What makes a better binder for a DUF2442 domain-containing protein

The target is a DUF2442 domain-containing protein from Sphingomonas: MLALEIIGEHEIYVWHVDGVAGRVKFEDGFFHGVFAHLKDSALFDEVDVVCGAVAWPGELDIAPDAMHDELAAHGEWILN
The starting binder is an antibody Fv, heavy chain then light chain: VH: EVQLVESGGGVVQPGRSLRLSCAASGFTFSDSNMHWVRQAPGKGLEWVAVIQPVGNQSYYADSVKGRFTISRDNSKSTLYLQMNNLRAEDTAVYYCARKRERSSGGLVVLRFGFEYWGQGTLVTVSS VL: QSVLTQPPSVSAAPGQKVTISCSGSSSNIGSAYVSWYQQLPGTAPKLLIYDSSKRPSGIPDRFSGSKSGTSATLGITGLQTGDEADYYCGTFDDSLPGHVFGGGTKLTVL
Every structure here is a computed model, and every verdict on binding is a prediction resting on such a model, not a measurement. Prefixes H: and L: mark the binder's heavy and light chains, each numbered sequentially from its first residue; residues without a prefix belong to the target.

Any binding benefit from pairing H:glutamine 52 to tyrosine, in CDR-H2, with H:valine 109 to alanine, in CDR-H3?
Prediction: None. The pair is a large liability, so the starting design remains the running best. H:Tyr52 still rests against Trp15, just as the glutamine did. At the other site, H:Val109 had covered Leu4, Ile6 and Asp48, while H:Ala109 reaches only Leu4 and Asp48. Nearby H:Leu107 also loses Met1. A likely reason is that alanine is too small to cover the greasy patch valine filled, though the two mutations were not separated.

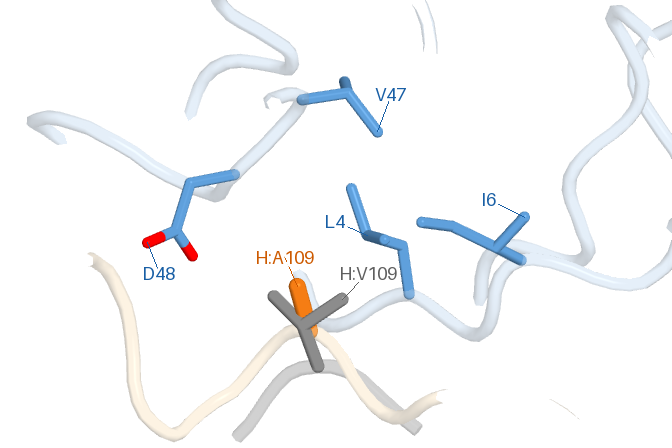
Close-up of H:valine 109 to alanine, with the old side chain in gray, the new one in orange, and target residues Leu4, Ile6, Val47 and Asp48 in blue. These views use one predicted model apiece and draw its polar contacts as dashes; the text follows the consensus of the predictions, so the two can differ.

Would H:valine 109 to glutamine, at that same CDR-H3 position, disrupt binding to the target?
Prediction: Yes, binding is severely disrupted, and the running best stays as it was. This mutation stands alone, so the modelled loss belongs to it. Valine's contacts with Leu4, Ile6 and Asp48 shrink to a light brush against Leu4. H:Leu107 loses Met1, and H:Leu110 loses its backbone hydrogen bond with Leu4. The side chain of H:Arg111 does gain a hydrogen bond to the backbone of Asp45, but that does not rescue the candidate. Presumably a polar amide is a poor partner for the hydrophobic side chains of Leu4 and Ile6.

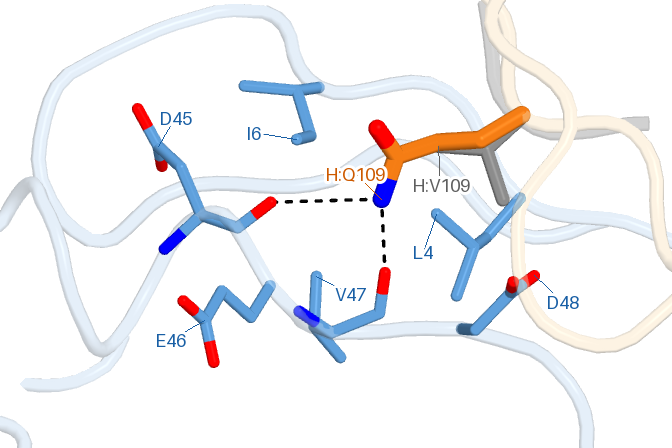
Close-up of H:valine 109 to glutamine, with target residues Leu4, Ile6, Asp45, Glu46, Val47 and Asp48.

Is the variant with H:leucine 110 to isoleucine, in CDR-H3, and L:histidine 99 to alanine, in CDR-L3, worse at binding than the running best?
Prediction: No, it's better, and it becomes the new running best. The direct contacts hardly explain why. H:Ile110 keeps what leucine had: backbone hydrogen bonds with Leu4 and Ile6, and contact with Glu5. Position L:99 has no steady target contact before or after. Elsewhere, H:Gln52 picks up Leu2, H:Gln57 picks up Gly19 and H:Tyr59 picks up Trp15, while H:Leu107 gives up Met1 and H:Phe112 gives up Ile7. One possibility is that isoleucine, branched close to the backbone, suits the extended, strand-like pairing at 110. The two mutations arrive together, so neither can claim the gain.

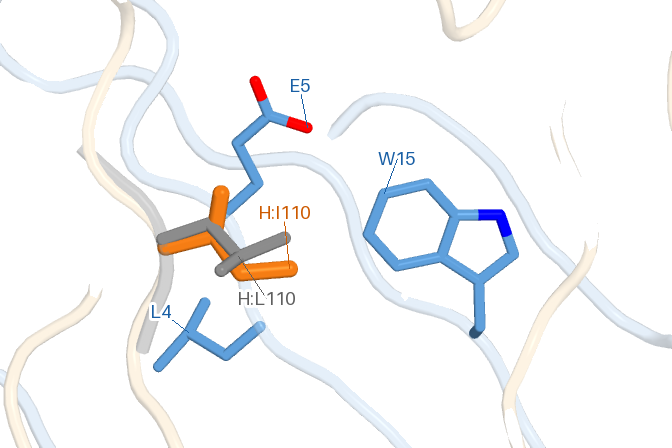
Close-up of H:leucine 110 to isoleucine, with target residues Leu4, Glu5 and Trp15.

Does L:alanine 32 to leucine, in CDR-L1, strengthen the binding of the binder to the target?
Prediction: Yes, it strengthens binding, and the candidate is carried forward as the running best. The alanine only grazes Ile7 and Gly8. The leucine makes firm contact with Ile7. This is a single mutation, so the predicted gain is its own, and the likely reason is simple: a larger hydrophobic side chain buries more surface against a hydrophobic neighbour.

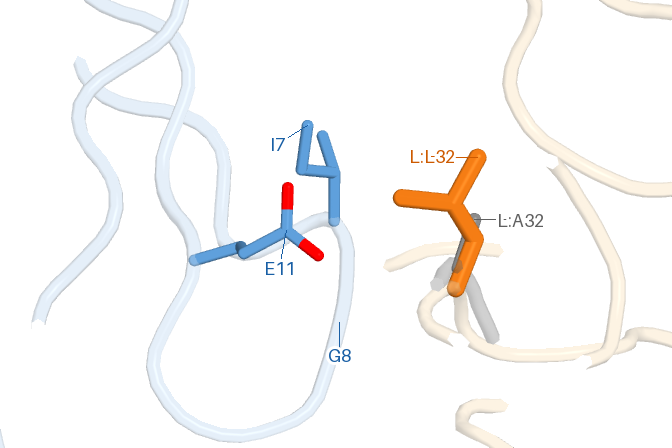
Close-up of L:alanine 32 to leucine, with target residues Ile7, Gly8 and Glu11.

How is binding affected by H:asparagine 56 to valine, in CDR-H2, together with L:leucine 32 to valine, in CDR-L1?
Prediction: Negatively. Binding is expected to be weaker, and the running best is unchanged. The side chain of H:Asn56 had a hydrogen bond to the backbone of Val17; H:Val56 can only skim Val17, Asp18 and Gly19. At the light-chain site, valine still sits against Ile7, as leucine did. The lost hydrogen bond is a plausible cause, since valine's side chain cannot form one, but the shorter side chain at L:32 may contribute too.

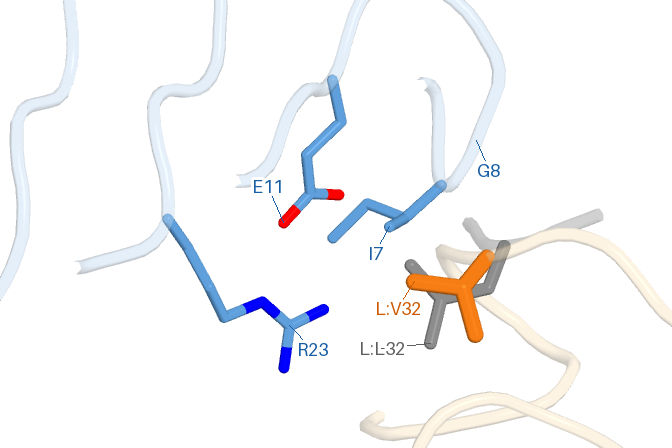
Close-up of L:leucine 32 to valine, with target residues Ile7, Gly8, Glu11 and Arg23.

Assess whether the variant with H:valine 109 to serine and H:arginine 111 to glutamine, both in CDR-H3, is likely to gain or lose affinity for the target.
Prediction: Likely to lose affinity, and by a large margin; the running best stands. H:Val109 had been resting on Leu4 and Ile6. H:Ser109 instead touches Asp48, and its side chain forms a hydrogen bond to the backbone of Val47. H:Arg111 had a salt bridge with Asp45 and contact with Ile6, whereas H:Gln111 merely grazes Ile6. H:Ser104 also loses a hydrogen bond to Asp48. As with glutamine at 109, a polar side chain probably serves the Leu4 and Ile6 patch badly, though the share owed to position 111 is unknown.

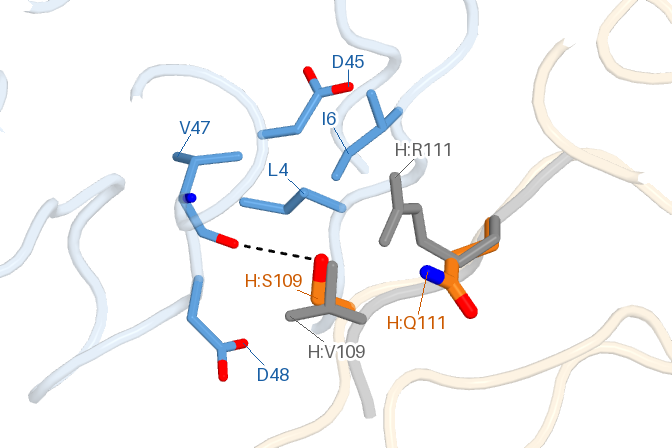
Close-up of H:valine 109 to serine and H:arginine 111 to glutamine, with target residues Leu4, Ile6, Asp45, Val47 and Asp48.

Any binding benefit from L:phenylalanine 92 to tyrosine, in CDR-L3?
Prediction: None. It's a liability, and the running best is kept. The phenylalanine lies against Glu5, Ile7 and Tyr13. The tyrosine keeps Glu5 and Ile7 and adds a hydrogen bond to Glu5, yet it lets go of Tyr13. L:Pro97 loses both Tyr13 and Trp15, and H:Val54 loses Leu2. The new hydrogen bond apparently does not repay the hydrophobic and aromatic contact given up around it.

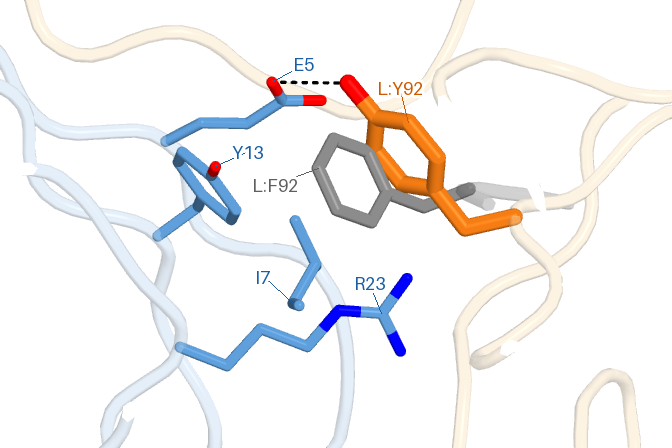
Close-up of L:phenylalanine 92 to tyrosine, with target residues Glu5, Ile7, Tyr13 and Arg23.

Would H:glutamine 52 to isoleucine with H:proline 53 to histidine, neighbours in CDR-H2, disrupt binding to the target?
Prediction: No, the pair enhances binding, and this candidate is the new running best. H:Gln52 touched Leu2 and Trp15; H:Ile52 keeps only Trp15. H:Pro53 touched Leu2, while H:His53 meets Ala3 instead. The larger change is next door, where the unmutated H:Val54 gains Met1, Ala3 and Trp15. A hydrophobic isoleucine may simply suit Trp15 better than a polar glutamine, but the histidine came with it and the two effects cannot be told apart.

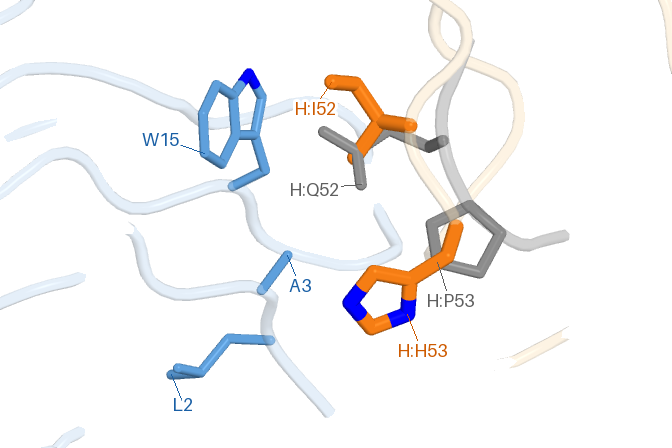
Close-up of H:glutamine 52 to isoleucine and H:proline 53 to histidine, with target residues Leu2, Ala3 and Trp15.

Is the L:proline 97 to alanine variant, changed in CDR-L3, worse at binding than the running best?
Prediction: No, they're comparable, and the running best is retained. Proline rests against Tyr13 and Trp15, and so does alanine. With both aromatic neighbours still covered, the smaller side chain seems to be enough here.

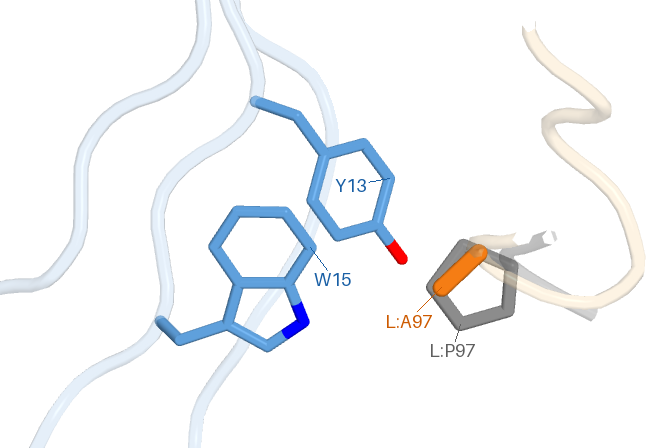
Close-up of L:proline 97 to alanine, with target residues Tyr13 and Trp15.

Does combining H:isoleucine 52 to methionine, in CDR-H2, with L:leucine 32 to glycine, in CDR-L1, strengthen the binding of the binder to the target?
Prediction: No, binding gets much weaker, and the running best does not change. H:Met52 still contacts Trp15. L:Gly32, however, has no side chain to set against Ile7, and only skims Ile7 and Gly8. Around Trp15, contacts from H:Val54, H:Gln57 and L:Phe92 all disappear. The missing hydrophobic side chain at L:32 is a reasonable suspect, but methionine's part was not tested alone.

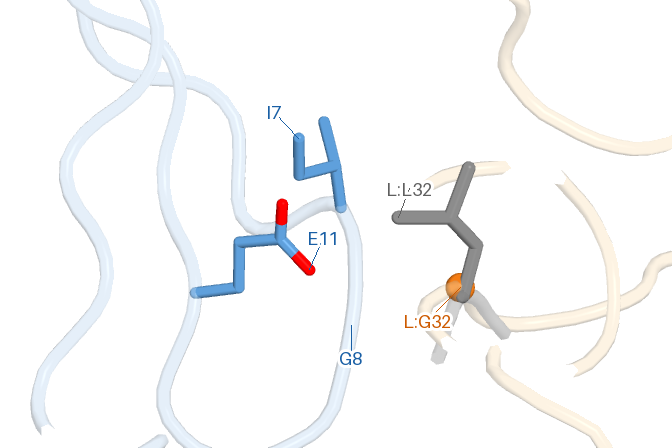
Close-up of L:leucine 32 to glycine, with target residues Ile7, Gly8 and Glu11.

How is binding affected by H:arginine 102 to glycine, in CDR-H3, together with L:tyrosine 33 to leucine, in CDR-L1?
Prediction: Negatively. The candidate is expected to bind less well, so the running best holds. The side chain of H:Arg102 had hydrogen bonds to the backbones of Asp45 and Val47 and lay against Glu46; glycine has no steady target contact. L:Leu33 keeps Ile6, Ile7 and Gly8, along with the backbone hydrogen bonding to Ile7, but loses contact with Glu9 and the hydrogen bond to Asp45. H:Ser104 also loses its hydrogen bond to Asp48. Both mutations remove polar side-chain groups near an acidic stretch, which probably matters, though not in a known proportion.

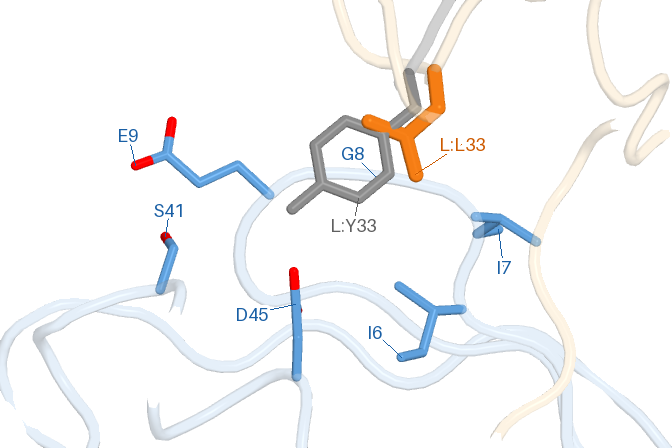
Close-up of L:tyrosine 33 to leucine, with target residues Ile6, Ile7, Gly8, Glu9, Ser41 and Asp45.

Assess whether the variant with L:phenylalanine 92 to tyrosine and L:aspartate 94 to glutamate, both in CDR-L3, is likely to gain or lose affinity for the target.
Prediction: Likely to lose affinity; the running best is kept. L:Tyr92 again gains a hydrogen bond to Glu5, and this time gives up Tyr13 and Trp15. L:Asp94 had a salt bridge with Arg23, despite sitting near the like-charged Glu11. L:Glu94 carries the same charge but only brushes Arg23. The tyrosine was also predicted to be harmful by itself in an earlier background, so it may account for much of this loss; the glutamate's share is unresolved.

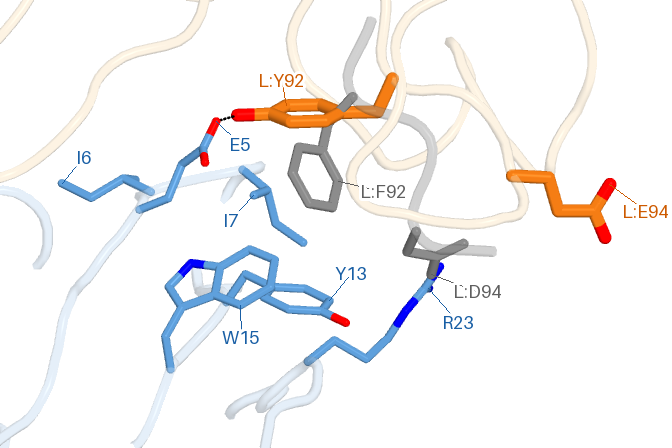
Close-up of L:phenylalanine 92 to tyrosine and L:aspartate 94 to glutamate, with target residues Glu5, Ile6, Ile7, Tyr13, Trp15 and Arg23.

Any binding benefit from H:serine 104 to threonine, in CDR-H3, plus L:aspartate 51 to glycine, in CDR-L2?
Prediction: No benefit, no harm; the running best stays in place. H:Ser104 loses its hydrogen bond to Asp48 once it becomes threonine. L:Asp51 had sat close to Asp45, a like-charge pairing that glycine removes. Meanwhile H:Val109 lets go of Leu4 and Ile6, but H:Val108 takes up both, plus Asp48. One valine standing in for another may be why the modelled binding holds.

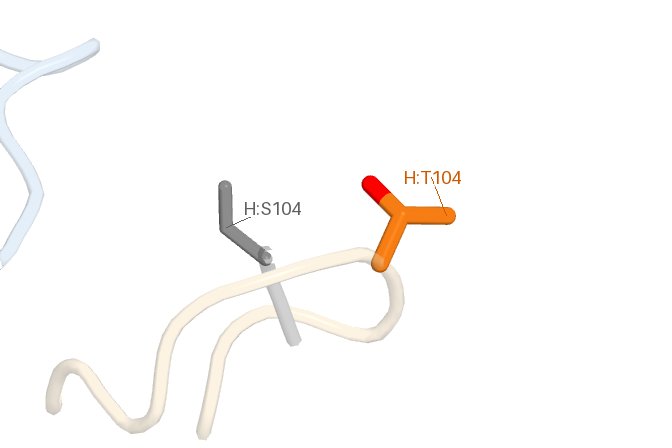
View of H:serine 104 to threonine, with the old binder laid onto the new pose and no target residue close enough to be drawn.

Would L:serine 31 to tryptophan, in CDR-L1, disrupt binding to the target?
Prediction: No, binding looks undisturbed, and the running best is not replaced. Serine only skims Gly8, Glu9, Glu11 and Lys25. Tryptophan makes fuller contact with Ile7, Glu11 and Arg23. The contacts alone do not show why this brings no predicted gain; perhaps a large aromatic ring finds little benefit beside mostly charged side chains.

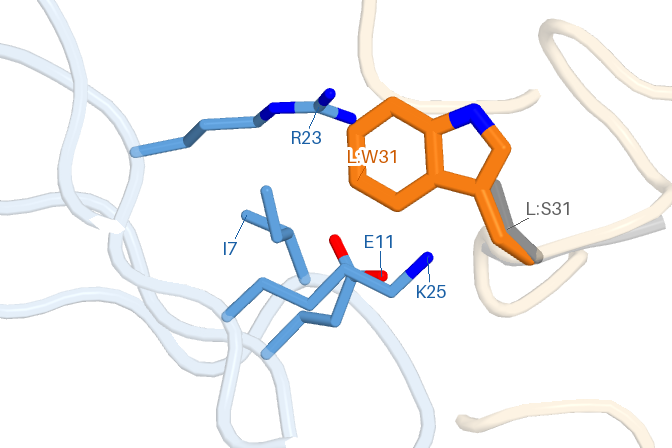
Close-up of L:serine 31 to tryptophan, with target residues Ile7, Glu11, Arg23 and Lys25.

Is the variant with H:valine 54 to alanine, in CDR-H2, and H:arginine 111 to isoleucine, in CDR-H3, worse at binding than the running best?
Prediction: No, they're comparable, and the running best remains. That is surprising given what goes. H:Val54 had touched Met1, Leu2, Ala3, Trp15 and Val17, and alanine holds none of them steadily. H:Arg111 had a salt bridge with Asp45 that isoleucine cannot make. In return, the side chain of H:Gln57 gains a hydrogen bond to the backbone of Val17, and H:Phe112 gains backbone hydrogen bonding with Ile6. Those new bonds may offset the losses.

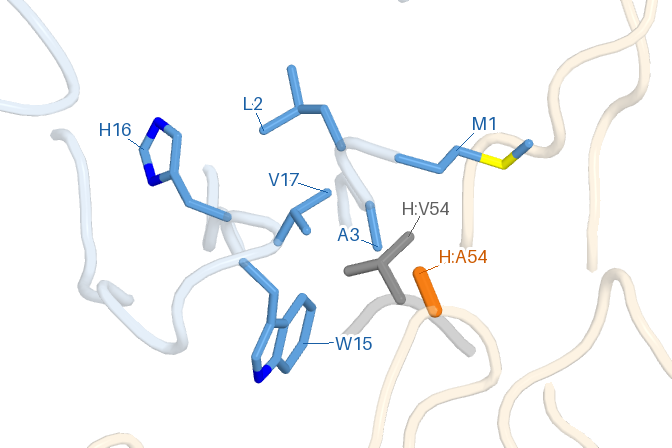
Close-up of H:valine 54 to alanine, with target residues Met1, Leu2, Ala3, Trp15, His16 and Val17.

Does pairing H:glycine 55 to threonine, in CDR-H2, with H:isoleucine 110 to leucine, in CDR-H3, strengthen the binding of the binder to the target?
Prediction: No, binding gets weaker, and the running best is unchanged. H:Thr55 gains contact with Val17, which glycine had only grazed. H:Leu110 keeps the backbone hydrogen bonds with Leu4 and Ile6 and the contact with Glu5. But H:Gln57 loses Trp15 and its side-chain hydrogen bond to the backbone of His16, and H:Tyr59 loses Trp15. The added bulk at 55 may unsettle its CDR-H2 neighbours, although the change at 110 could also be involved.

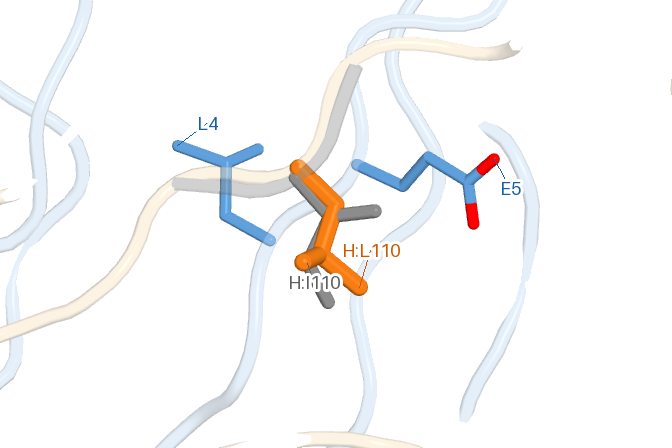
Close-up of H:isoleucine 110 to leucine, with target residues Leu4 and Glu5.

The overall best is therefore the candidate carrying H:Ile52, H:His53, H:Ile110, L:Leu32 and L:Ala99, predicted to bind far better than the starting design: VH: EVQLVESGGGVVQPGRSLRLSCAASGFTFSDSNMHWVRQAPGKGLEWVAVIIHVGNQSYYADSVKGRFTISRDNSKSTLYLQMNNLRAEDTAVYYCARKRERSSGGLVVIRFGFEYWGQGTLVTVSS VL: QSVLTQPPSVSAAPGQKVTISCSGSSSNIGSLYVSWYQQLPGTAPKLLIYDSSKRPSGIPDRFSGSKSGTSATLGITGLQTGDEADYYCGTFDDSLPGAVFGGGTKLTVL

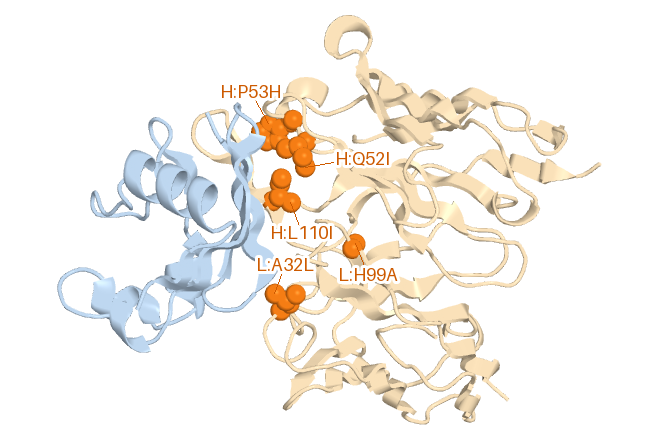
The whole final complex, with the target in pale blue, the binder in pale orange, and the side chains that differ from the start as orange spheres.

What does this target want from a binder? The predictions favor hydrophobic side chains over its exposed strand residues. Leu4 and Ile6 call for valine at H:109: glutamine alone was very costly, and alanine and serine fared as badly in company with other mutations. Ile7 calls for leucine at L:32, which beat alanine outright; valine and glycine there appeared only in weaker pairs. Near Tyr13 and Trp15, phenylalanine at L:92 is favored over tyrosine, and isoleucine at H:52 looks suitable, though it was credited only alongside H:His53.

Around this greasy centre, polar and charged groups have their place. H:Lys99 pairs with Glu5 and L:Asp94 with Arg23, while H:Arg102 and L:Tyr33 reach the Asp45 region; these are sensible to keep, though none was tested alone. H:Arg111 is less clear-cut, since its salt bridge was lost once without predicted harm. Isoleucine at H:110 is favored only tentatively, because its mutations always came with another. L:Pro97 tolerates alanine, and L:Ser31 tolerates tryptophan without reward. Above all, the predictions favor avoiding polar side chains at H:109 and trimming at L:32, and they warn against assuming that an extra contact or hydrogen bond must bring a predicted gain in binding.